The binder covers a mostly nonpolar patch on an ABM domain-containing protein from Micromonospora, formed by a helical stretch and a neighbouring strand, with charged residues along one edge. All structures and outcomes here are computed predictions; none comes from an assay.

Target sequence: MSVITLTQFTIEPGVAGALRTRHTELVAAIRSATPGLVEARLGSVDEQTWVGIWRWDCAEHLQAARRIAPDLPETAAAFSLARAITADDVAVVDEH

Starting binder sequence: SLAEPARKFLRREFDKASNKKELRKLFEKYRDEFIEKVKKEEGLSKEEVEELKEALELYHTIFSTYLPN

Predicted complex (target, then binder):
């Protein structure tokens, strides 16, 4: 069963360009290191509130990625831009 | 600068936690050790104190995001 992770970044206005760049680099680093990341989107609620929306093909691949992500310098680079971060895991129960 | 060595050290230490409860204990341990270093005036500049605080908060946030309850 696929899983979606939602990572909300609350940022200062003006760092959105850097967040977009570092999110792109983080996606590439994750895909190079571990399988199963099907889709990764970065959305914006407003100038300060951005959400990474990542879909994993299964929970096992997500768990494996979580064991290595803290070791990637790209993780720290993206997370360091935010004043606050929250995260949620969403099991996909229907898809059309 | 202490930014990179502190990040590397805390990444290795927080990786030892298997859940958020264990992470919290490690965070409190290193926060308390940091406070003691500042109190003892162990040669840290104002900038170095900020770098240690930032690294501690950054890696606590990273591991809190990924570790189970």
């Amino acid at each position: 069963m696929s899983v979606i992770t939602l990572t909300q970044f609350t940022i200062e206005p003006g760092v959105a360009g850097a967040l977009r760049t570092r999110h792109t680099e983080l996606v590439a680093a994750i895909r190079s290191a571990t399988p199963g990341l099907v889709e990764a989107r970065l959305g914006s609620v407003d100038e300060q509130t951005w959400v990474g929306i990542w879909r994993w093909d299964c929970a096992e691949h997500l768990q494996a990625a979580r064991r290595i992500a803290p070791d990637l310098p790209e993780t720290a680079a993206a997370f360091s831009l935010a004043r606050a971060i929250t995260a949620d895991d969403v099991a996909v129960v229907d898809e059309h | 600068s202490l930014a990179e060595p502190a990040r590397k050290f805390l990444r290795r230490e927080f990786d030892k936690a298997s859940n958020k409860k264990e992470l919290r204990k490690l965070f409190e341990k290193y926060r308390d050790e940091f406070i003691e270093k500042v109190k003892k005036e162990e040669g840290l500049s104002k900038e170095e104190v900020e770098e240690l605080k930032e690294a501690l908060e950054l890696y606590h946030t990273i591991f809190s995001t990924y570790l189970p309850n």

The binder's third helix lies across target Pro70, Ala76 and Phe79 and reaches Ile85 on the strand. From its first helix, Arg11 forms a salt bridge with target Asp71. Substitutions always refer to the binder, and the starting design is the first running best.

## Trial 1: positions 62 and 66

Ile62→Val and Tyr66→Gln both alter the third helix. Ile62 sits against target Pro70, Thr75, Ala76 and Phe79, and Tyr66 against Arg66, Ala69, Pro70 and Phe79. This variant is predicted to underperform the running best. Val62 no longer reaches Ala76, and Gln66 gives up Ala69 and Phe79. Thinner nonpolar coverage is a likely cause, although binder Thr65 gains target Ala87.

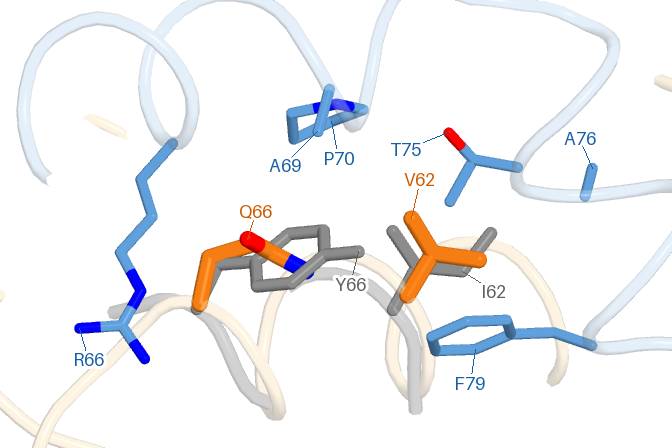
Ile62→Val and Tyr66→Gln near target Pro70, Ala76 and Phe79, with old side chains gray, new ones orange and target residues blue. Each close-up shows one of several predicted models, with close polar atoms joined by dashes; some don't hold up in repeat predictions, and the text doesn't count them.

## Trial 2: positions 7 and 62

Arg7→Thr replaces a first-helix residue that only grazes target Ala76, while Ile62→Thr changes the centre of the interface. Predicted affinity is severely compromised. The binder cannot be placed reliably, perhaps because threonine brings a hydroxyl into a nonpolar site.

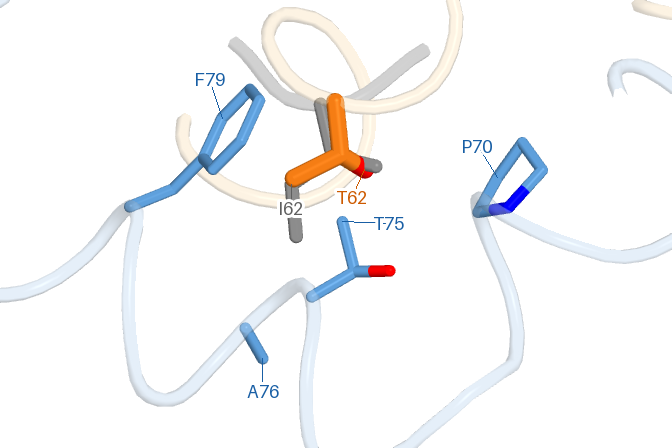
Ile62→Thr beside target Pro70, Thr75, Ala76 and Phe79.

## Trial 3: positions 62 and 66

Ile62→Trp and Tyr66→Trp enlarge both residues lying against target Pro70 and Phe79. With these introduced, the computed verdict is major impairment. The binder shifts: Trp62 hydrogen-bonds to the backbone of target Arg66 but misses Ala76, and Trp66 keeps only Arg66. New salt bridges to target Arg67 and Asp71 do not compensate. The rings seem too bulky for the original fit.

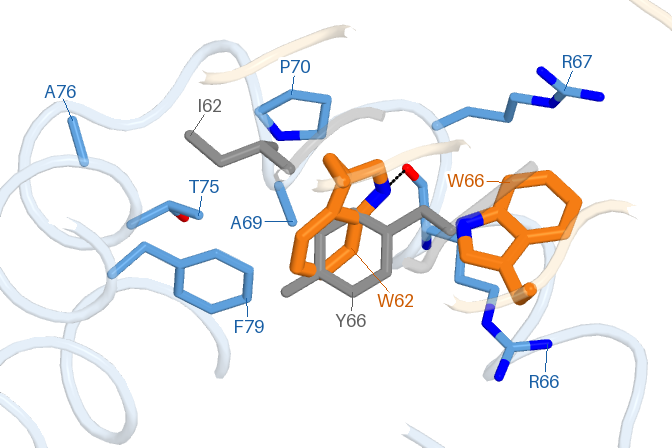
Ile62→Trp and Tyr66→Trp around target Arg66, Pro70 and Phe79.

## Trial 4: positions 61 and 62

Thr61→Ile changes the residue touching target Ile85, and Ile62→His its central neighbour. The binder bearing both falls far below the running best in predicted binding. No dependable arrangement emerges; a polar ring may suit the surface between target Pro70 and Phe79 poorly.

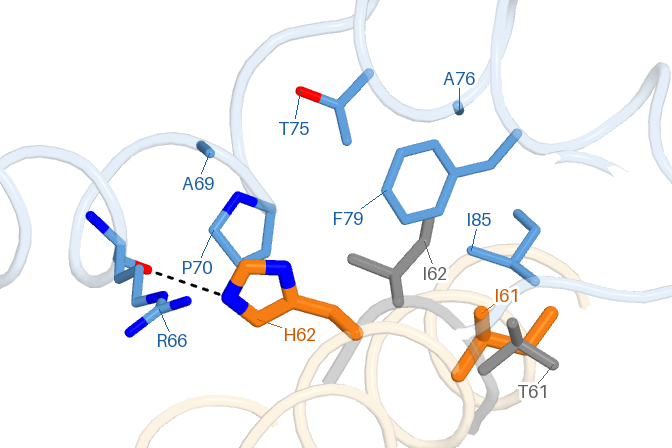
Ile62→His and Thr61→Ile near target Pro70, Phe79 and Ile85.

## Trial 5: positions 61 and 66

Thr61→Asn alters the contact with target Ile85, and Tyr66→Gln removes the ring spanning target Arg66 to Phe79. This variant roughly matches the running best in modelled binding. Asn61 only brushes Phe79 and Ile85, Gln66 retains Arg66 and Pro70, and Thr65 again gains Ala87. Since glutamine is tolerated here, Val62 becomes the likelier culprit in trial 1.

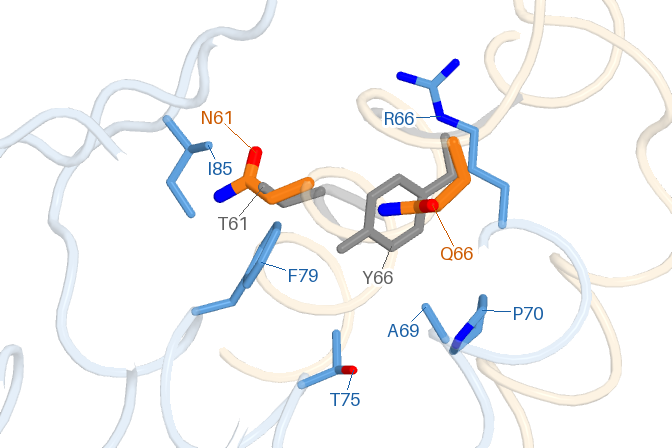
Tyr66→Gln and Thr61→Asn near target Arg66, Pro70, Phe79 and Ile85.

## Trial 6: positions 11 and 62

Arg11→His replaces the salt-bridge partner of target Asp71, and Ile62→Arg the residue between target Pro70 and Phe79. Expected affinity drops sharply. The model finds no trustworthy placement. Losing an ion pair and forcing a charge into a nonpolar site could each be responsible.

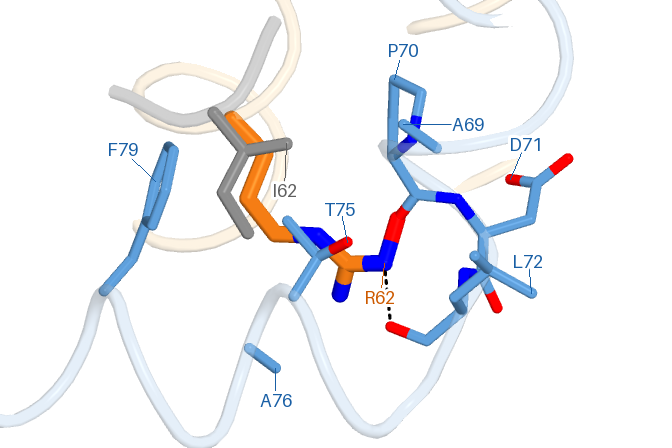
Ile62→Arg among target Pro70, Asp71, Ala76 and Phe79.

## Trial 7: positions 62 and 63

Ile62→Leu reshapes the central side chain, and Phe63→Tyr adds a hydroxyl to a ring touching target Pro70. The predicted verdict is severe impairment. How this binder would sit is unclear. Leucine matches isoleucine in size and nonpolar character, so branching may matter, though Tyr63 could also be at fault.

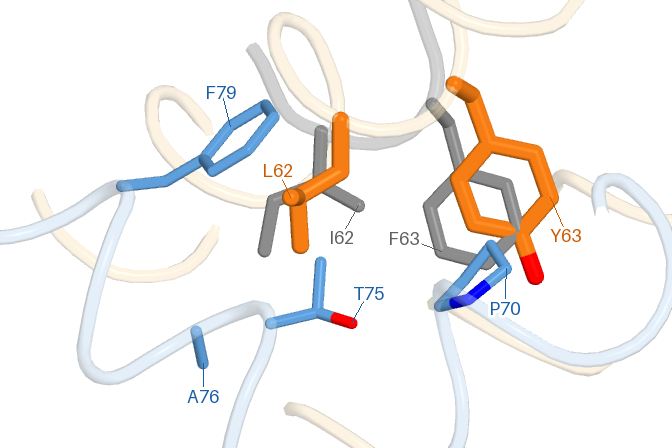
Ile62→Leu and Phe63→Tyr beside target Pro70, Ala76 and Phe79.

## Trial 8: positions 21 and 45

Lys21→Glu lies in the second helix and Ser45→Asn in a loop; neither original residue stays in touch with the target. The binder bearing them is predicted to outperform the running best, and both are carried forward. The new residues also stay clear of the target. Binder Arg7 gains a salt bridge to target Asp71, while Arg11 trades close contact with Pro70 and Asp71 for a hydrogen bond to the Arg67 backbone, keeping its salt bridge. Any effect is presumably indirect.

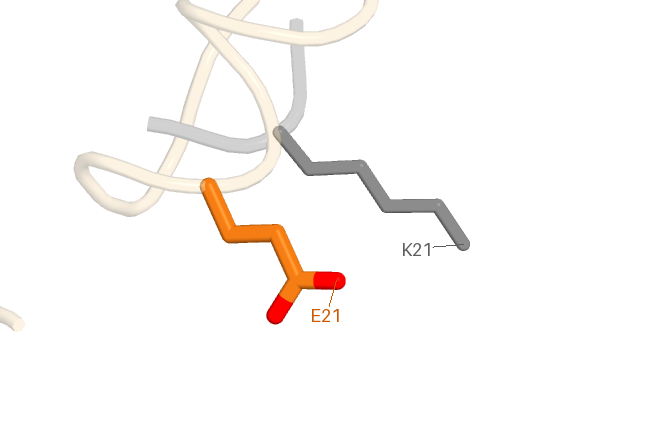
Lys21→Glu, with no target residue near enough to draw.

## Trial 9: positions 58 and 66

Leu58→Ile changes a residue now resting on target Phe79 and Ser80, and Tyr66→Leu removes the ring covering Ala69 and Phe79. This variant greatly underperforms the running best in computed binding. Ile58 touches Ala76 and Ser80, Leu66 only Arg66 and Pro70, and Arg7 loses its salt bridge. Uncovering Phe79 from both sides may be the main cost.

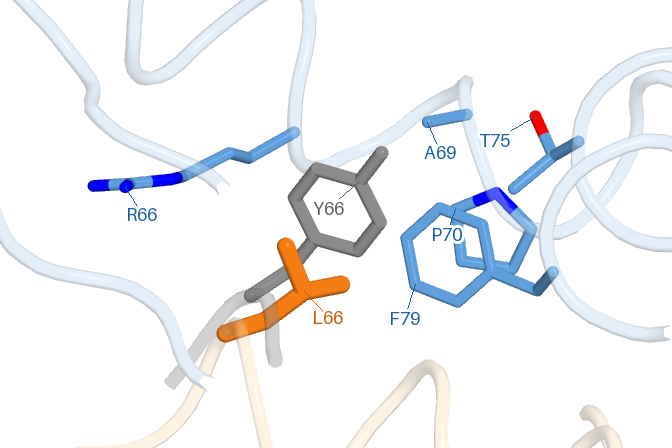
Tyr66→Leu near target Arg66, Ala69, Pro70 and Phe79.

## Trial 10: positions 11 and 59

Arg11→Tyr replaces the link to target Asp71 and the Arg67 backbone; Tyr59→Phe trims a residue touching target Ala76. Predicted affinity is badly compromised. Tyr11 keeps the backbone hydrogen bond but cannot form the salt bridge, Phe59 leaves the target, and Tyr66 loses Phe79. The missing charge plausibly contributes.

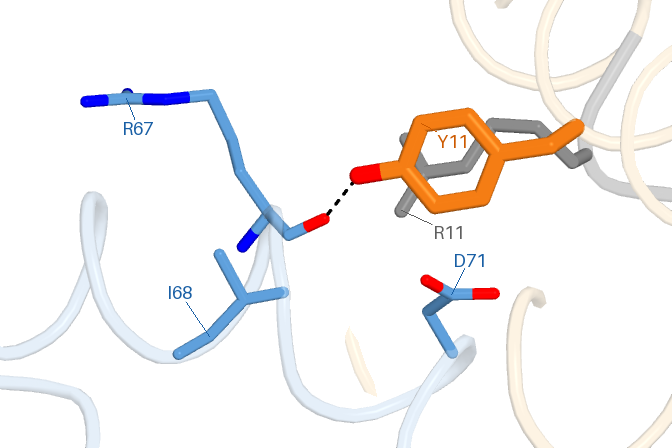
Arg11→Tyr beside target Arg67, Ile68 and Asp71.

## Trial 11: positions 13 and 63

Glu13→Leu changes a first-helix residue with no lasting target contact, and Phe63→His the ring against target Pro70. The computed verdict is improvement, and both substitutions join the running best. His63 still touches Pro70, binder Phe14 now joins it there, and Leu13 stays away from the target. Fuller coverage of the proline may help, but neither substitution can be credited alone.

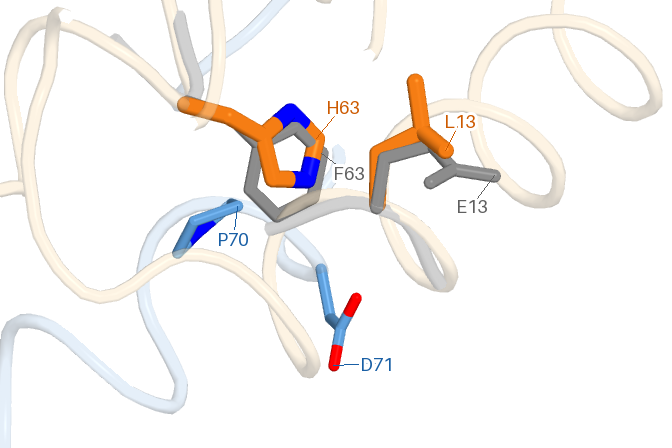
Phe63→His and Glu13→Leu, with target Pro70 and Asp71.

## Trial 12: positions 11 and 59

Arg11→Ile removes the partner of target Asp71 and the Arg67 backbone, and Tyr59→Leu the ring on target Ala76. The binder bearing them is expected to bind far less well than the running best. Its position is uncertain. Isoleucine's side chain offers neither charge nor hydrogen bonds, which probably matters at this polar edge.

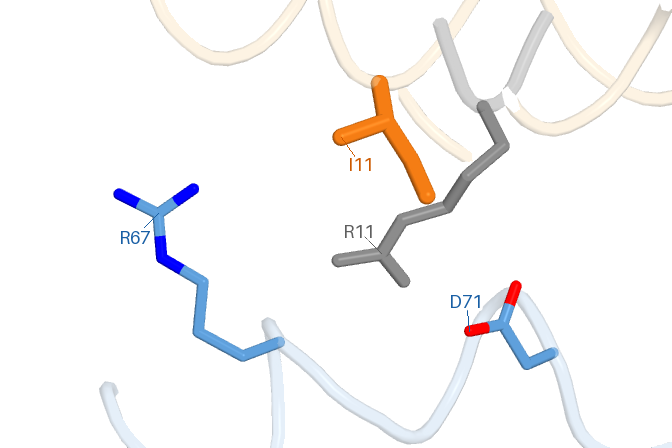
Arg11→Ile beside target Arg67 and Asp71.

## Trial 13: positions 15 and 62

Asp15→Pro replaces a first-helix residue that currently forms a salt bridge with target Arg67, and Ile62→Val shortens the central side chain. This variant falls far short of the running best in modelled binding. The bridge disappears, Arg11 loses its backbone hydrogen bond, and Val62 again misses Ala76. Proline may distort the helix, compounding the poorer central fit.

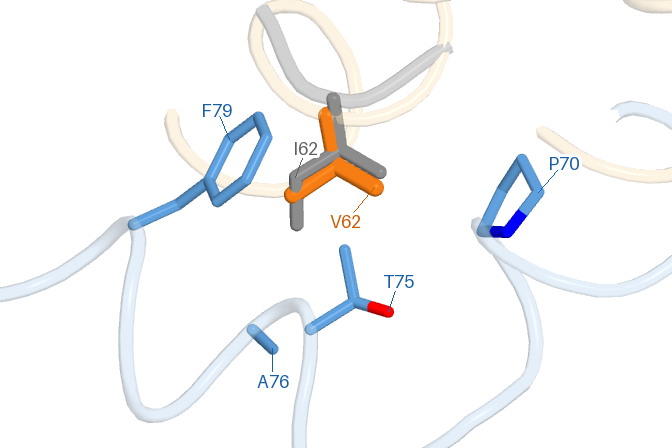
Ile62→Val beside target Pro70, Thr75, Ala76 and Phe79.

## Trial 14: positions 14 and 62

Phe14→Thr removes a ring lying against target Arg67 and Pro70, while Ile62→Tyr adds one between Pro70 and Phe79. Predicted affinity is heavily compromised. No reliable complex is obtained. Tyrosine may crowd the central site, as tryptophan appears to.

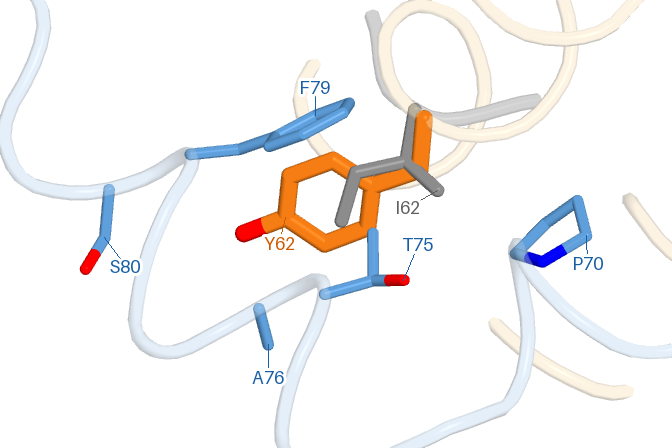
Ile62→Tyr among target Pro70, Ala76, Phe79 and Ser80.

## Trial 15: positions 58 and 67

Leu58→Tyr enlarges the residue on target Phe79 and Ser80; Leu67→Tyr changes a loop residue without persistent target contact. The computed verdict is major impairment. The binder finds no convincing placement, possibly because a ring at position 58 does not fit leucine's space.

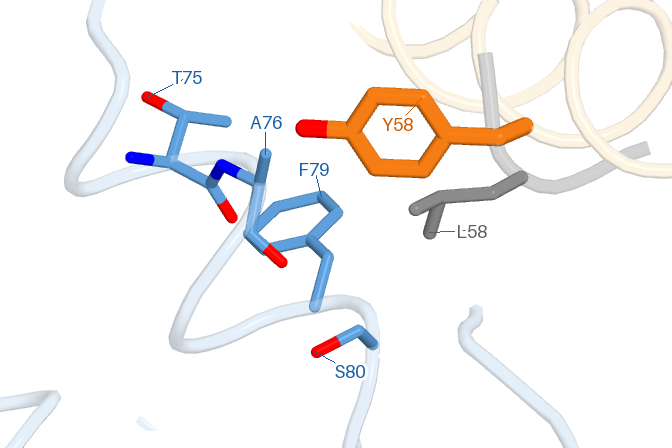
Leu58→Tyr near target Ala76, Phe79 and Ser80.

## Trial 16: positions 23 and 24

Leu23→Ile and Arg24→Glu alter second-helix residues that lie away from the target. The binder bearing them outperforms the running best in predicted binding, and both are kept. Neither new residue engages the target, and the contacts do not explain the gain.

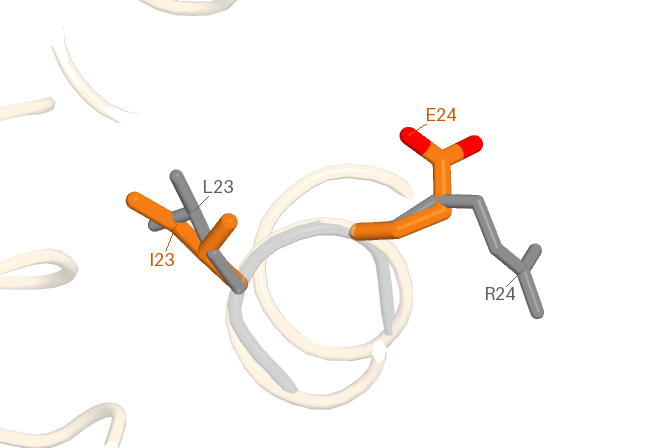
Leu23→Ile and Arg24→Glu, with no target residue close enough to draw.

## Trial 17: positions 58 and 59

Leu58→Val shortens the residue on target Phe79 and Ser80, and Tyr59→Met replaces the ring on Ala76. This variant is predicted to underperform the running best by a wide margin. Val58, like Ile58, touches Ala76 and Ser80 but misses Phe79, and Met59 only skims Pro70 and Ala76. Leucine's reach to Phe79 appears valuable.

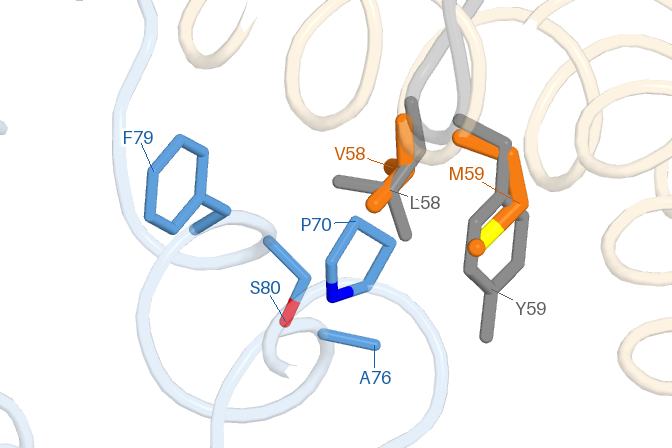
Leu58→Val and Tyr59→Met near target Ala76, Phe79 and Ser80.

## Trial 18: positions 14 and 66

Phe14→Asn removes the ring on target Arg67 and Pro70, and Tyr66→His shrinks one touching target Arg66, Ala69, Pro70, Thr75 and Phe79. Expected affinity is essentially unaltered, so the running best stands. Asn14 leaves the target, His66 retains Arg66, Pro70 and Phe79, and Thr65 gains Ala87. The full reach of both original rings seems dispensable.

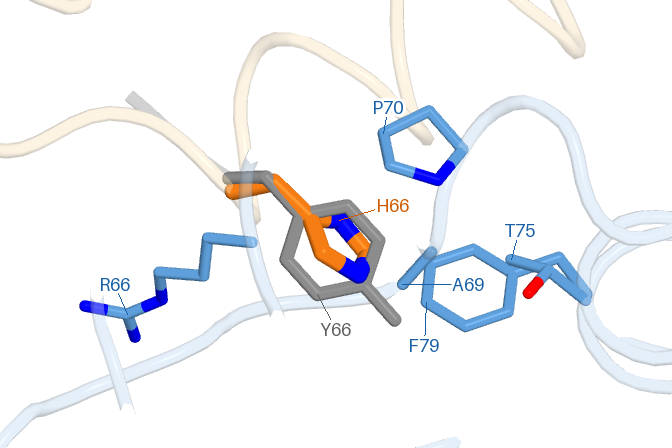
Tyr66→His near target Arg66, Pro70 and Phe79.

## What this target wants

The overall best is the design from trial 16, carrying Glu13→Leu, Lys21→Glu, Leu23→Ile, Arg24→Glu, Ser45→Asn and Phe63→His. It is predicted to bind far better than the start, with a confidently modelled interface, although only His63 among these substitutions touches the target.

Final binder sequence: SLAEPARKFLRRLFDKASNKEEIEKLFEKYRDEFIEKVKKEEGLNKEEVEELKEALELYHTIHSTYLPN

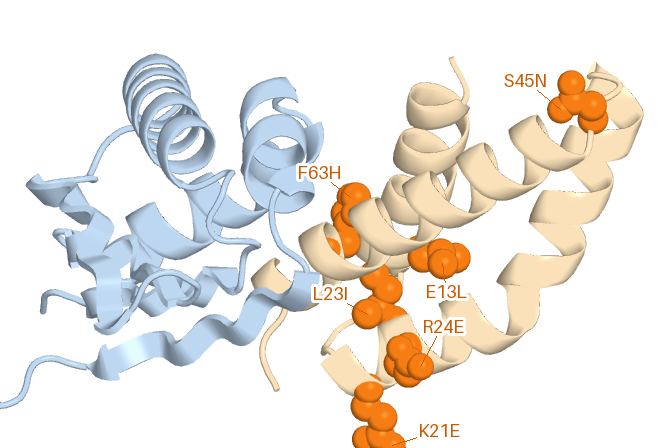
The final complex, with the target pale blue, the binder pale orange and side chains that differ from the start as orange spheres.

Substitutions came in pairs, so single-position preferences are inferences. The predictions favor a closely fitted, nonpolar third helix. Binder Ile62 fills the site formed by target Pro70, Thr75, Ala76 and Phe79, and every variant replacing it fares worse, whether the replacement is smaller, larger, polar, charged or differently branched. Leu58 is favored against target Phe79 and Ser80, and Tyr59 against Ala76. At the charged edge, the predictions favor Arg11, which pairs with target Asp71 alongside Arg7 and hydrogen-bonds to the Arg67 backbone.

The rim is more forgiving: in the pairings tried, binder position 63 accepts histidine, 66 glutamine or histidine, and 14 and 61 asparagine. The predictions discourage changing Ile62, putting β-branched or bulky residues at 58, removing the positive charge at 11 and, more tentatively, placing proline in the first helix.